The target is a polyketide cyclase from Alphaproteobacteria. Its binding site is a largely helical surface with a hydrophobic centre and charged edges, bordered by loops and short stretches of strand. The binder is a helical minibinder of 81 residues.

Target sequence: MDRSRYLGEFTEAPERLRGVIAFEGRTGEDVFDIMGDPDRITDWYLLAKTVHHHPPAPDGEARFNVEFTFFGHVFEEVLLWEAPQRYVYRATGPDFPIKDYIAEIAVEMTGERSGQMIWSMYFDTIEGQEFKRILPIVLPAINEASLTKLALILGGELISCVHDFSGLEADV

Starting binder sequence: SADDERKRAVYRVILRIIVRALLAEMGIPSDELTEEIVDEVMDNRTPDELEIIIYGFLRQFIEHGFFETAAEIAKELEKIQ

Here is the predicted structure of the unmutated complex.
Amino acid sequence: MDRSRYLGEFTEAPERLRGVIAFEGRTGEDVFDIMGDPDRITDWYLLAKTVHHHPPAPDGEARFNVEFTFFGHVFEEVLLWEAPQRYVYRATGPDFPIKDYIAEIAVEMTGERSGQMIWSMYFDTIEGQEFKRILPIVLPAINEASLTKLALILGGELISCVHDFSGLEADV
Amino acid sequence: SADDERKRAVYRVILRIIVRALLAEMGIPSDELTEEIVDEVMDNRTPDELEIIIYGFLRQFIEHGFFETAAEIAKELEKIQ
């Protein structure tokens, strides 16, 4: 499936983050298993404190939330799961200022045990003027640090971490 | 270790500088909230992890023109060289 076509099924928001880790010595399945395991989030995302698992919703979807410094409880739901290549997820929370957050984790192999892990993030609007002023500082600082640690875990190197907050709107 | 304890003490001061600057930018300065957030960031994180976080913020403060804040951070970092 063309990446631009399937992402358009989930979001029309601009790309706010594109982080790329080049890795060696791991299969795509290994990388995807690390990235797709909620219990591994606290190993690498430096604001993540605890993962809480919840009973499935009545429609049967598994649910969890990650407790973050600053953002509180963030509830994550997988929208597309295409192992071992990619997944798409949404995130929401009472203290999470990003509205209509969509993100993708993708693994693109260049050899049997080499490839790239790509994290991309999409949103247009944040909740609260106070967060509009600091998110362009906090997110790049934390995301770059976290991806640096993740690169070590994956046996790789962070080769790109680009943020774009142009046109970001605050919902009053 | 004694070296880890020394680093953590310096990093706590730096994190106060960072958080205080962020809260001021949000328009809600608070010494009490600063200490609460610093405690949460410090909790369960190694000196190496704290260092990565601190350099991340240093870079972003420079990029966004918060040069006084960046200079305060850099001055404190000299204490552990």

All structures and binding outcomes described here are computed predictions, not laboratory measurements.

In the starting complex, the binder's first helix lies against target residues 130 to 138, and its second helix reaches the target's Lys49 and Phe70. Its third helix runs along the target from Pro136 to Lys149 and also meets the target loop at Leu46. Each candidate is made from the working design, meaning the best sequence so far, and is compared with it.

Predicted affinity after L22F stands below that of the starting design. Leu22, in the binder's first helix, fits against the target's Ile134, Ile137 and Val138. Phenylalanine loses Ile137, and the binder's Phe57 also comes away from target Ile137 and Ile142. The ring is probably too bulky for this cluster of branched side chains.

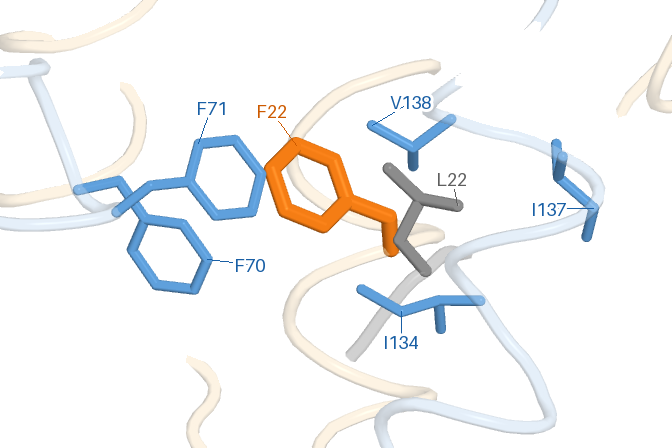
L22F near target Phe70, Ile134, Ile137 and Val138, with the old side chain in gray, the new one in orange and target residues in blue. Throughout, dashed lines are the polar contacts of just the one model drawn; the text follows the consensus of the predictions, so the two can differ.

The sequence containing M26H is predicted to bind the target much more loosely. Met26, also in the binder's first helix, rests on target Glu130, Phe131 and Ile134, and histidine keeps only the latter two. A rigid, polar ring may suit this mostly nonpolar patch less well than a flexible chain does.

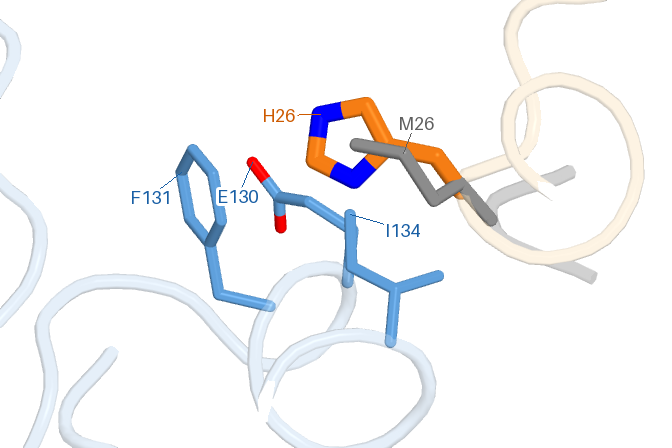
M26H beside target Glu130, Phe131 and Ile134.

R45E/Q60S: a worse binder, by prediction. In the binder's loop before the third helix, position 45 moves its hydrogen bond from the backbone of target Leu46 to that of Leu47. In the third helix, Ser60 gains a hydrogen bond to the backbone of target Ile137 but does not reach Pro140 and Ala141 as glutamine does. Either substitution could be responsible.

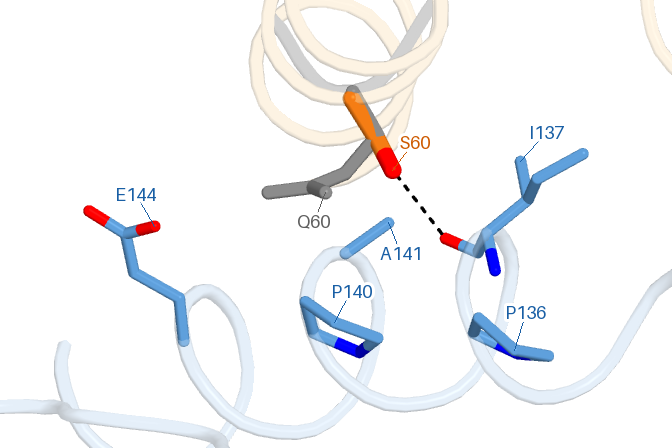
Q60S with target Ile137, Pro140 and Ala141.

Modelled affinity after E25A/E49V falls far below that of the working design. The binder gives up salt bridges at opposite ends of the site, from its Glu25 to target Arg133 and from its Glu49 to target Lys149. Ala25 has no stable partner, Val49 only grazes target Ala145, and the binder shifts position. The charge pairs may help hold it in register, though their separate contributions are unknown.

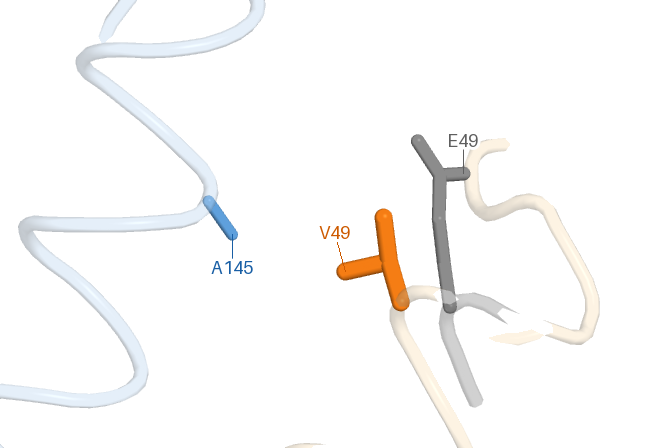
E49V near target Ala145, with the old binder laid onto the new pose.

The candidate containing F61I is expected to bind more loosely. Phe61, in the binder's third helix, leans on target Ile137. Isoleucine makes no lasting contact, and the binder's Phe57 loses Ile137 too. Hydrophobic character seems insufficient here without the reach of the ring.

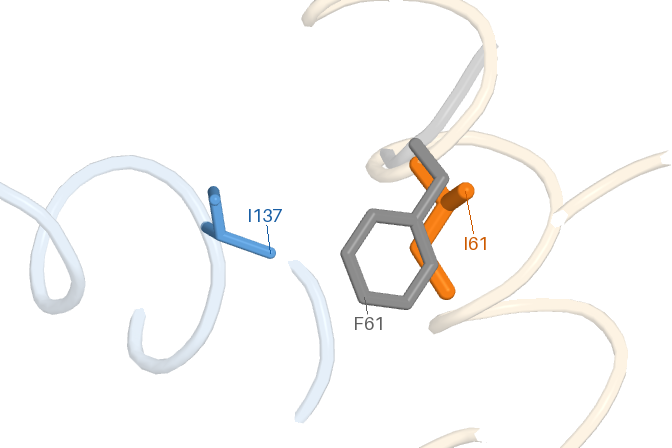
F61I beside target Ile137.

V41T/F61I: a much worse binder in the prediction. The same contacts with target Ile137 disappear, and threonine in the binder's second helix loses the light touch that Val41 has on target Thr69. Since the drop exceeds that for F61I alone, a polar side chain at 41 appears to carry its own cost.

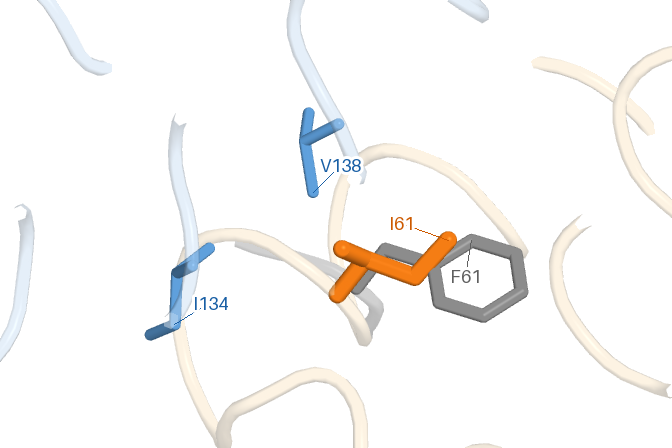
F61I with target Ile134 and Val138, the old binder laid onto the new pose.

Computed affinity after V41I/I52R stands above that of the working design. Binder Ile41 reaches target Leu47, while Arg52, in the third helix, trades isoleucine's contact with target Ala145 for a glancing one with Thr148. The binder gains contacts around the target's Thr69 and Phe70 as its first helix loses some with target Glu130, Ile134 and Ile137. A larger hydrophobe at 41 plausibly fills space against the target loops, but neither substitution is tested alone. Both enter the working design.

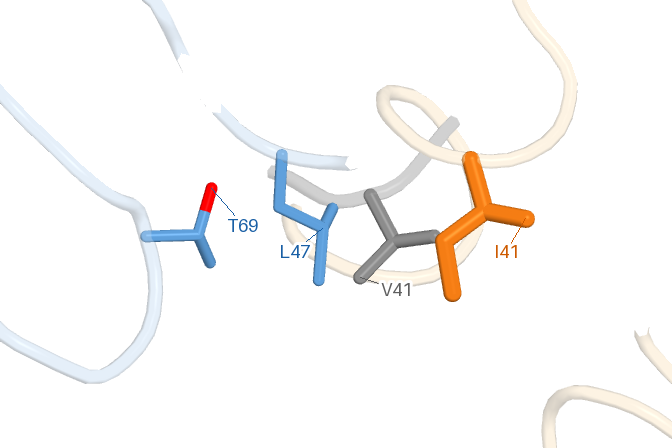
V41I with target Leu47 and Thr69.

The sequence containing E25R/M26A is modelled as binding more loosely than this new working design. Binder Arg25 replaces the salt bridge to target Arg133 with packing and a hydrogen bond to that residue's backbone. Binder Ala26 touches only target Glu130, whereas methionine spans Phe70, Phe131 and Ile134. The second helix also loses contacts with target Leu47 and Thr69, so reduced packing may outweigh the contacts regained at the binder's Leu22 and Glu40.

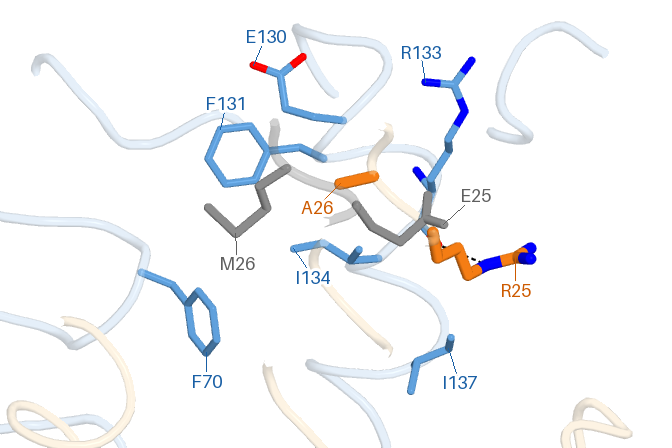
E25R and M26A among target Phe70, Glu130, Phe131, Arg133 and Ile134.

E49P/Q60W: a far worse predicted binder. In the working design, Glu49 pairs with target Lys149 and Gln60 lies against target Ile137 and Pro140. The candidate cannot be placed reliably on the target, so there are no new contacts to interpret. Proline removes a charge and constrains the backbone, and tryptophan may be too large for its position.

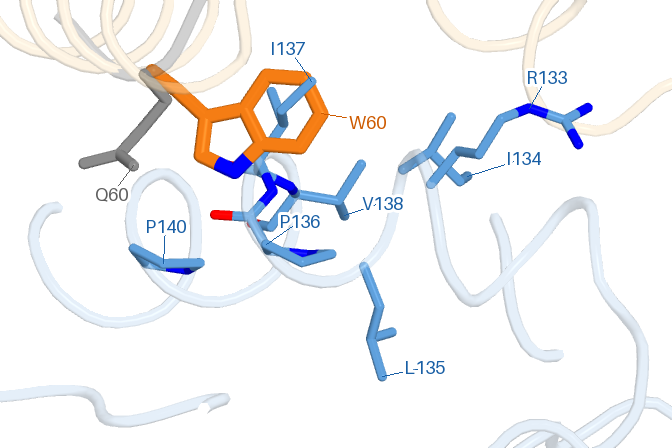
Q60W laid onto the earlier design's pose, near target Pro136, Ile137 and Pro140.

Predicted affinity after M26A alone sits far below that of the working design. Alanine retains target Ile134 but loses Phe70 and Phe131. The binder's Glu40 also lets go of target Lys49 and Thr69, and its Ile41 leaves target Leu47. In this background, shortening the side chain appears to loosen the neighbouring helix as well.

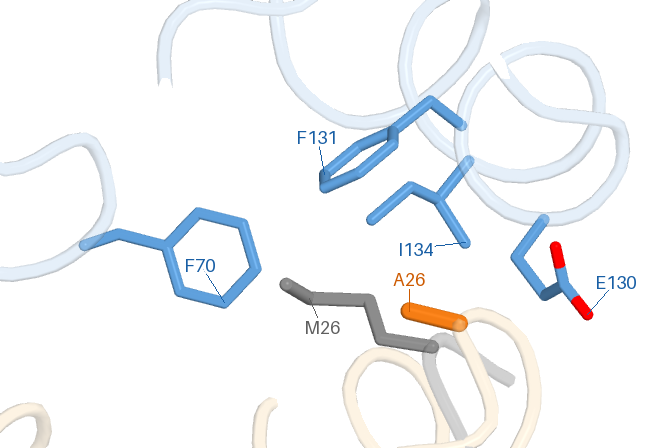
M26A with target Phe70, Glu130, Phe131 and Ile134.

The candidate containing M26A/I28V/R45K is predicted to bind more tightly. Where the binder's Arg45 only brushes target Leu46, Lys45 lies against it and donates a hydrogen bond to its backbone. Binder Ala26 meets target Glu130 and Ile134, and binder Leu22 recovers target Ile134 and Ile137. Binder position 28, in a loop, has no persistent target contact before or after. Because M26A alone is so unfavourable, I28V, R45K or both must compensate for it, with lysine offering the more visible explanation. All three substitutions are carried forward.

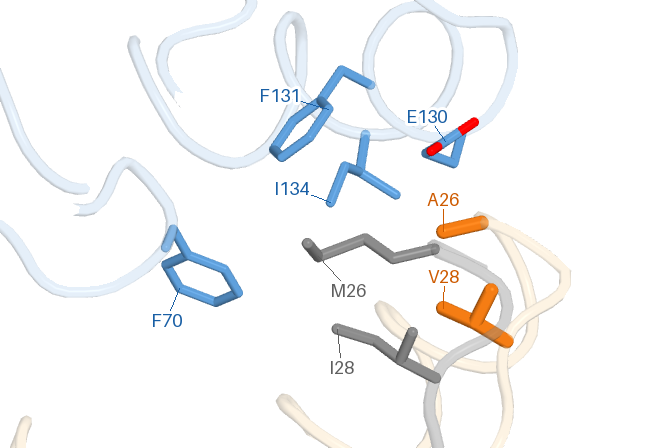
M26A and I28V with target Phe70, Glu130, Phe131 and Ile134.

I37L/R52K: essentially no change in predicted binding. Binder position 37, in the second helix, still contacts target Phe70, and position 52 still contacts target Thr148. Both substitutions conserve side-chain chemistry, which probably explains the tolerance. The working design stays as it is.

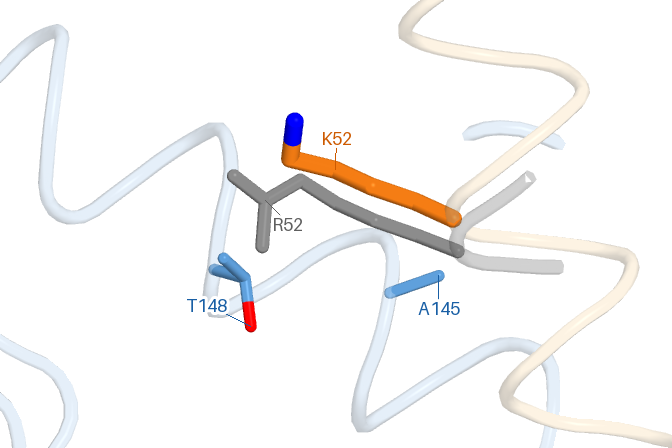
R52K beside target Ala145 and Thr148.

Modelled affinity after E25R rises above that of the working design. The binder loses its salt bridge to target Arg133, but Arg25 hydrogen-bonds to that residue's backbone and keeps the packing against it and Ile134. Elsewhere, binder His64 gains a hydrogen bond to the backbone of target Pro136. These contacts do not fully explain the gain, though they suggest that this salt bridge is dispensable. E25R, seen earlier with M26A but without Val28 and Lys45, now joins the working design.

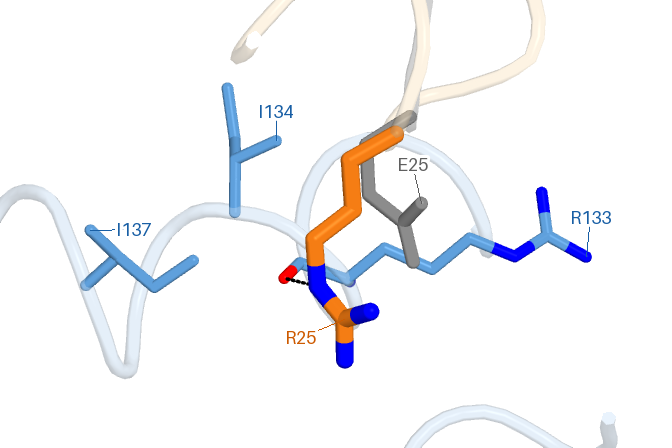
E25R with target Arg133, Ile134 and Ile137.

The sequence containing K45I/E49R/Q60L is expected to bind far more loosely. No dependable arrangement of the complex emerges, so only the old contacts offer clues. Isoleucine cannot make the side-chain hydrogen bonds from binder Lys45 to the backbone of target Leu46 and Ala48. Arg49 would face a like charge at target Lys149, and Leu60 changes the surface presented to target Pro140 and Ala141. Any of these could contribute.

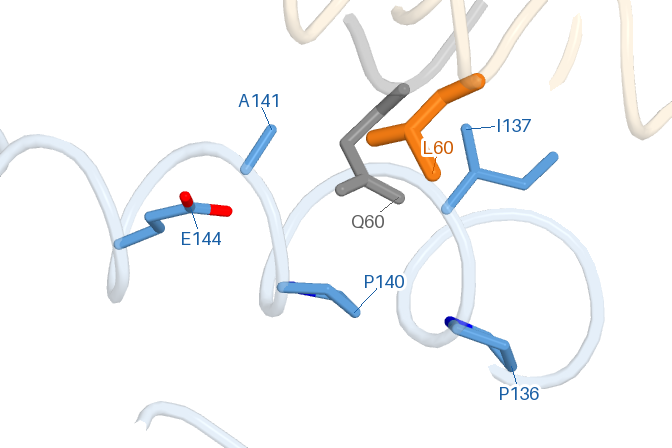
Q60L near target Ile137, Pro140, Ala141 and Glu144.

R52S/R59K/H64F: a much worse binder, as computed. In the working design's third helix, Arg52 rests on target Lys149, Arg59 forms a salt bridge with target Glu144, and His64 engages target Pro136 and Ile137. The candidate docks differently, with Ser52 bonded to target Lys49, Lys59 unpartnered, and Phe64 across the site against target Leu46, Ala145, Ser146 and Lys149. Losing polar anchors while adding a hydrophobic ring may encourage this rearrangement, but no single substitution can be blamed.

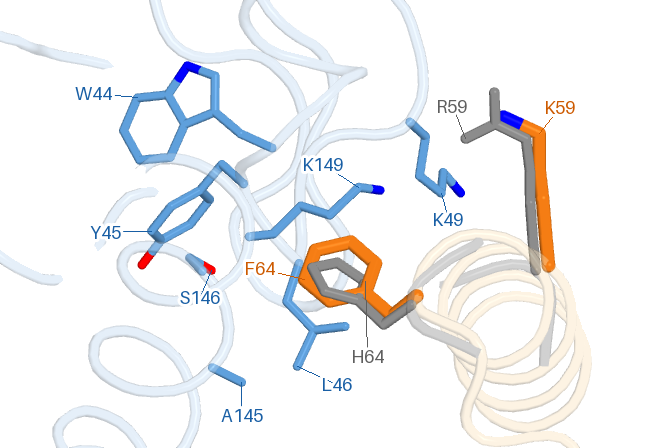
H64F and R59K with target Leu46, Ala145, Ser146 and Lys149, the old binder laid onto the new pose.

The best design overall carries E25R/M26A/I28V/V41I/R45K/I52R. It is predicted to bind far better than the starting design, and its interface is modelled with confidence.

Final binder sequence: SADDERKRAVYRVILRIIVRALLARAGVPSDELTEEIVDEIMDNKTPDELERIIYGFLRQFIEHGFFETAAEIAKELEKIQ

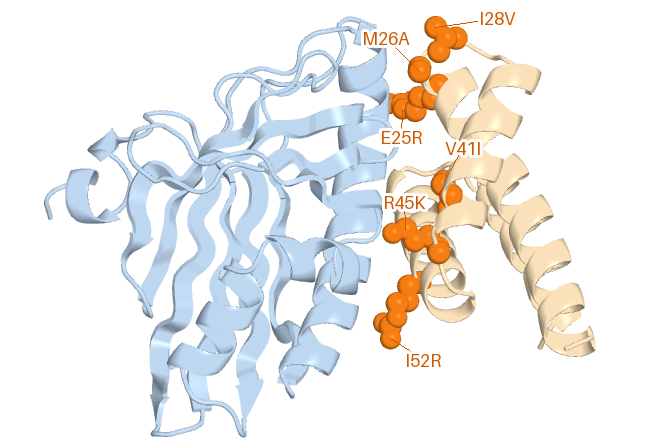
The whole final complex, with the target in pale blue, the binder in pale orange and side chains that differ from the start as orange spheres.

Against this target, the predictions favor a hydrophobic centre in which the binder's Leu22, Ile53, Phe57, Phe61 and Phe66 together cover the target's Ile134, Ile137, Val138 and Ile142. Leucine is preferred to phenylalanine at 22, and phenylalanine to isoleucine at 61. Aliphatic side chains at binder positions 37 and 41 suit the target loop bearing Thr69 and Phe70.

Around that centre, the favored binder pairs its Glu40, Glu49 and Arg59 with target Lys49, Lys149 and Glu144, respectively. Its Arg25, Lys45 and His64 hydrogen-bond to the target backbone, and a long basic side chain is accommodated at 52. The predictions argue against histidine at 26 and threonine at 41, and support alanine at 26 only alongside Val28 and Lys45. Every candidate that replaces binder Glu49, Arg59, Gln60 or His64 fares worse, so these are best retained, although each is changed only in combination with other substitutions.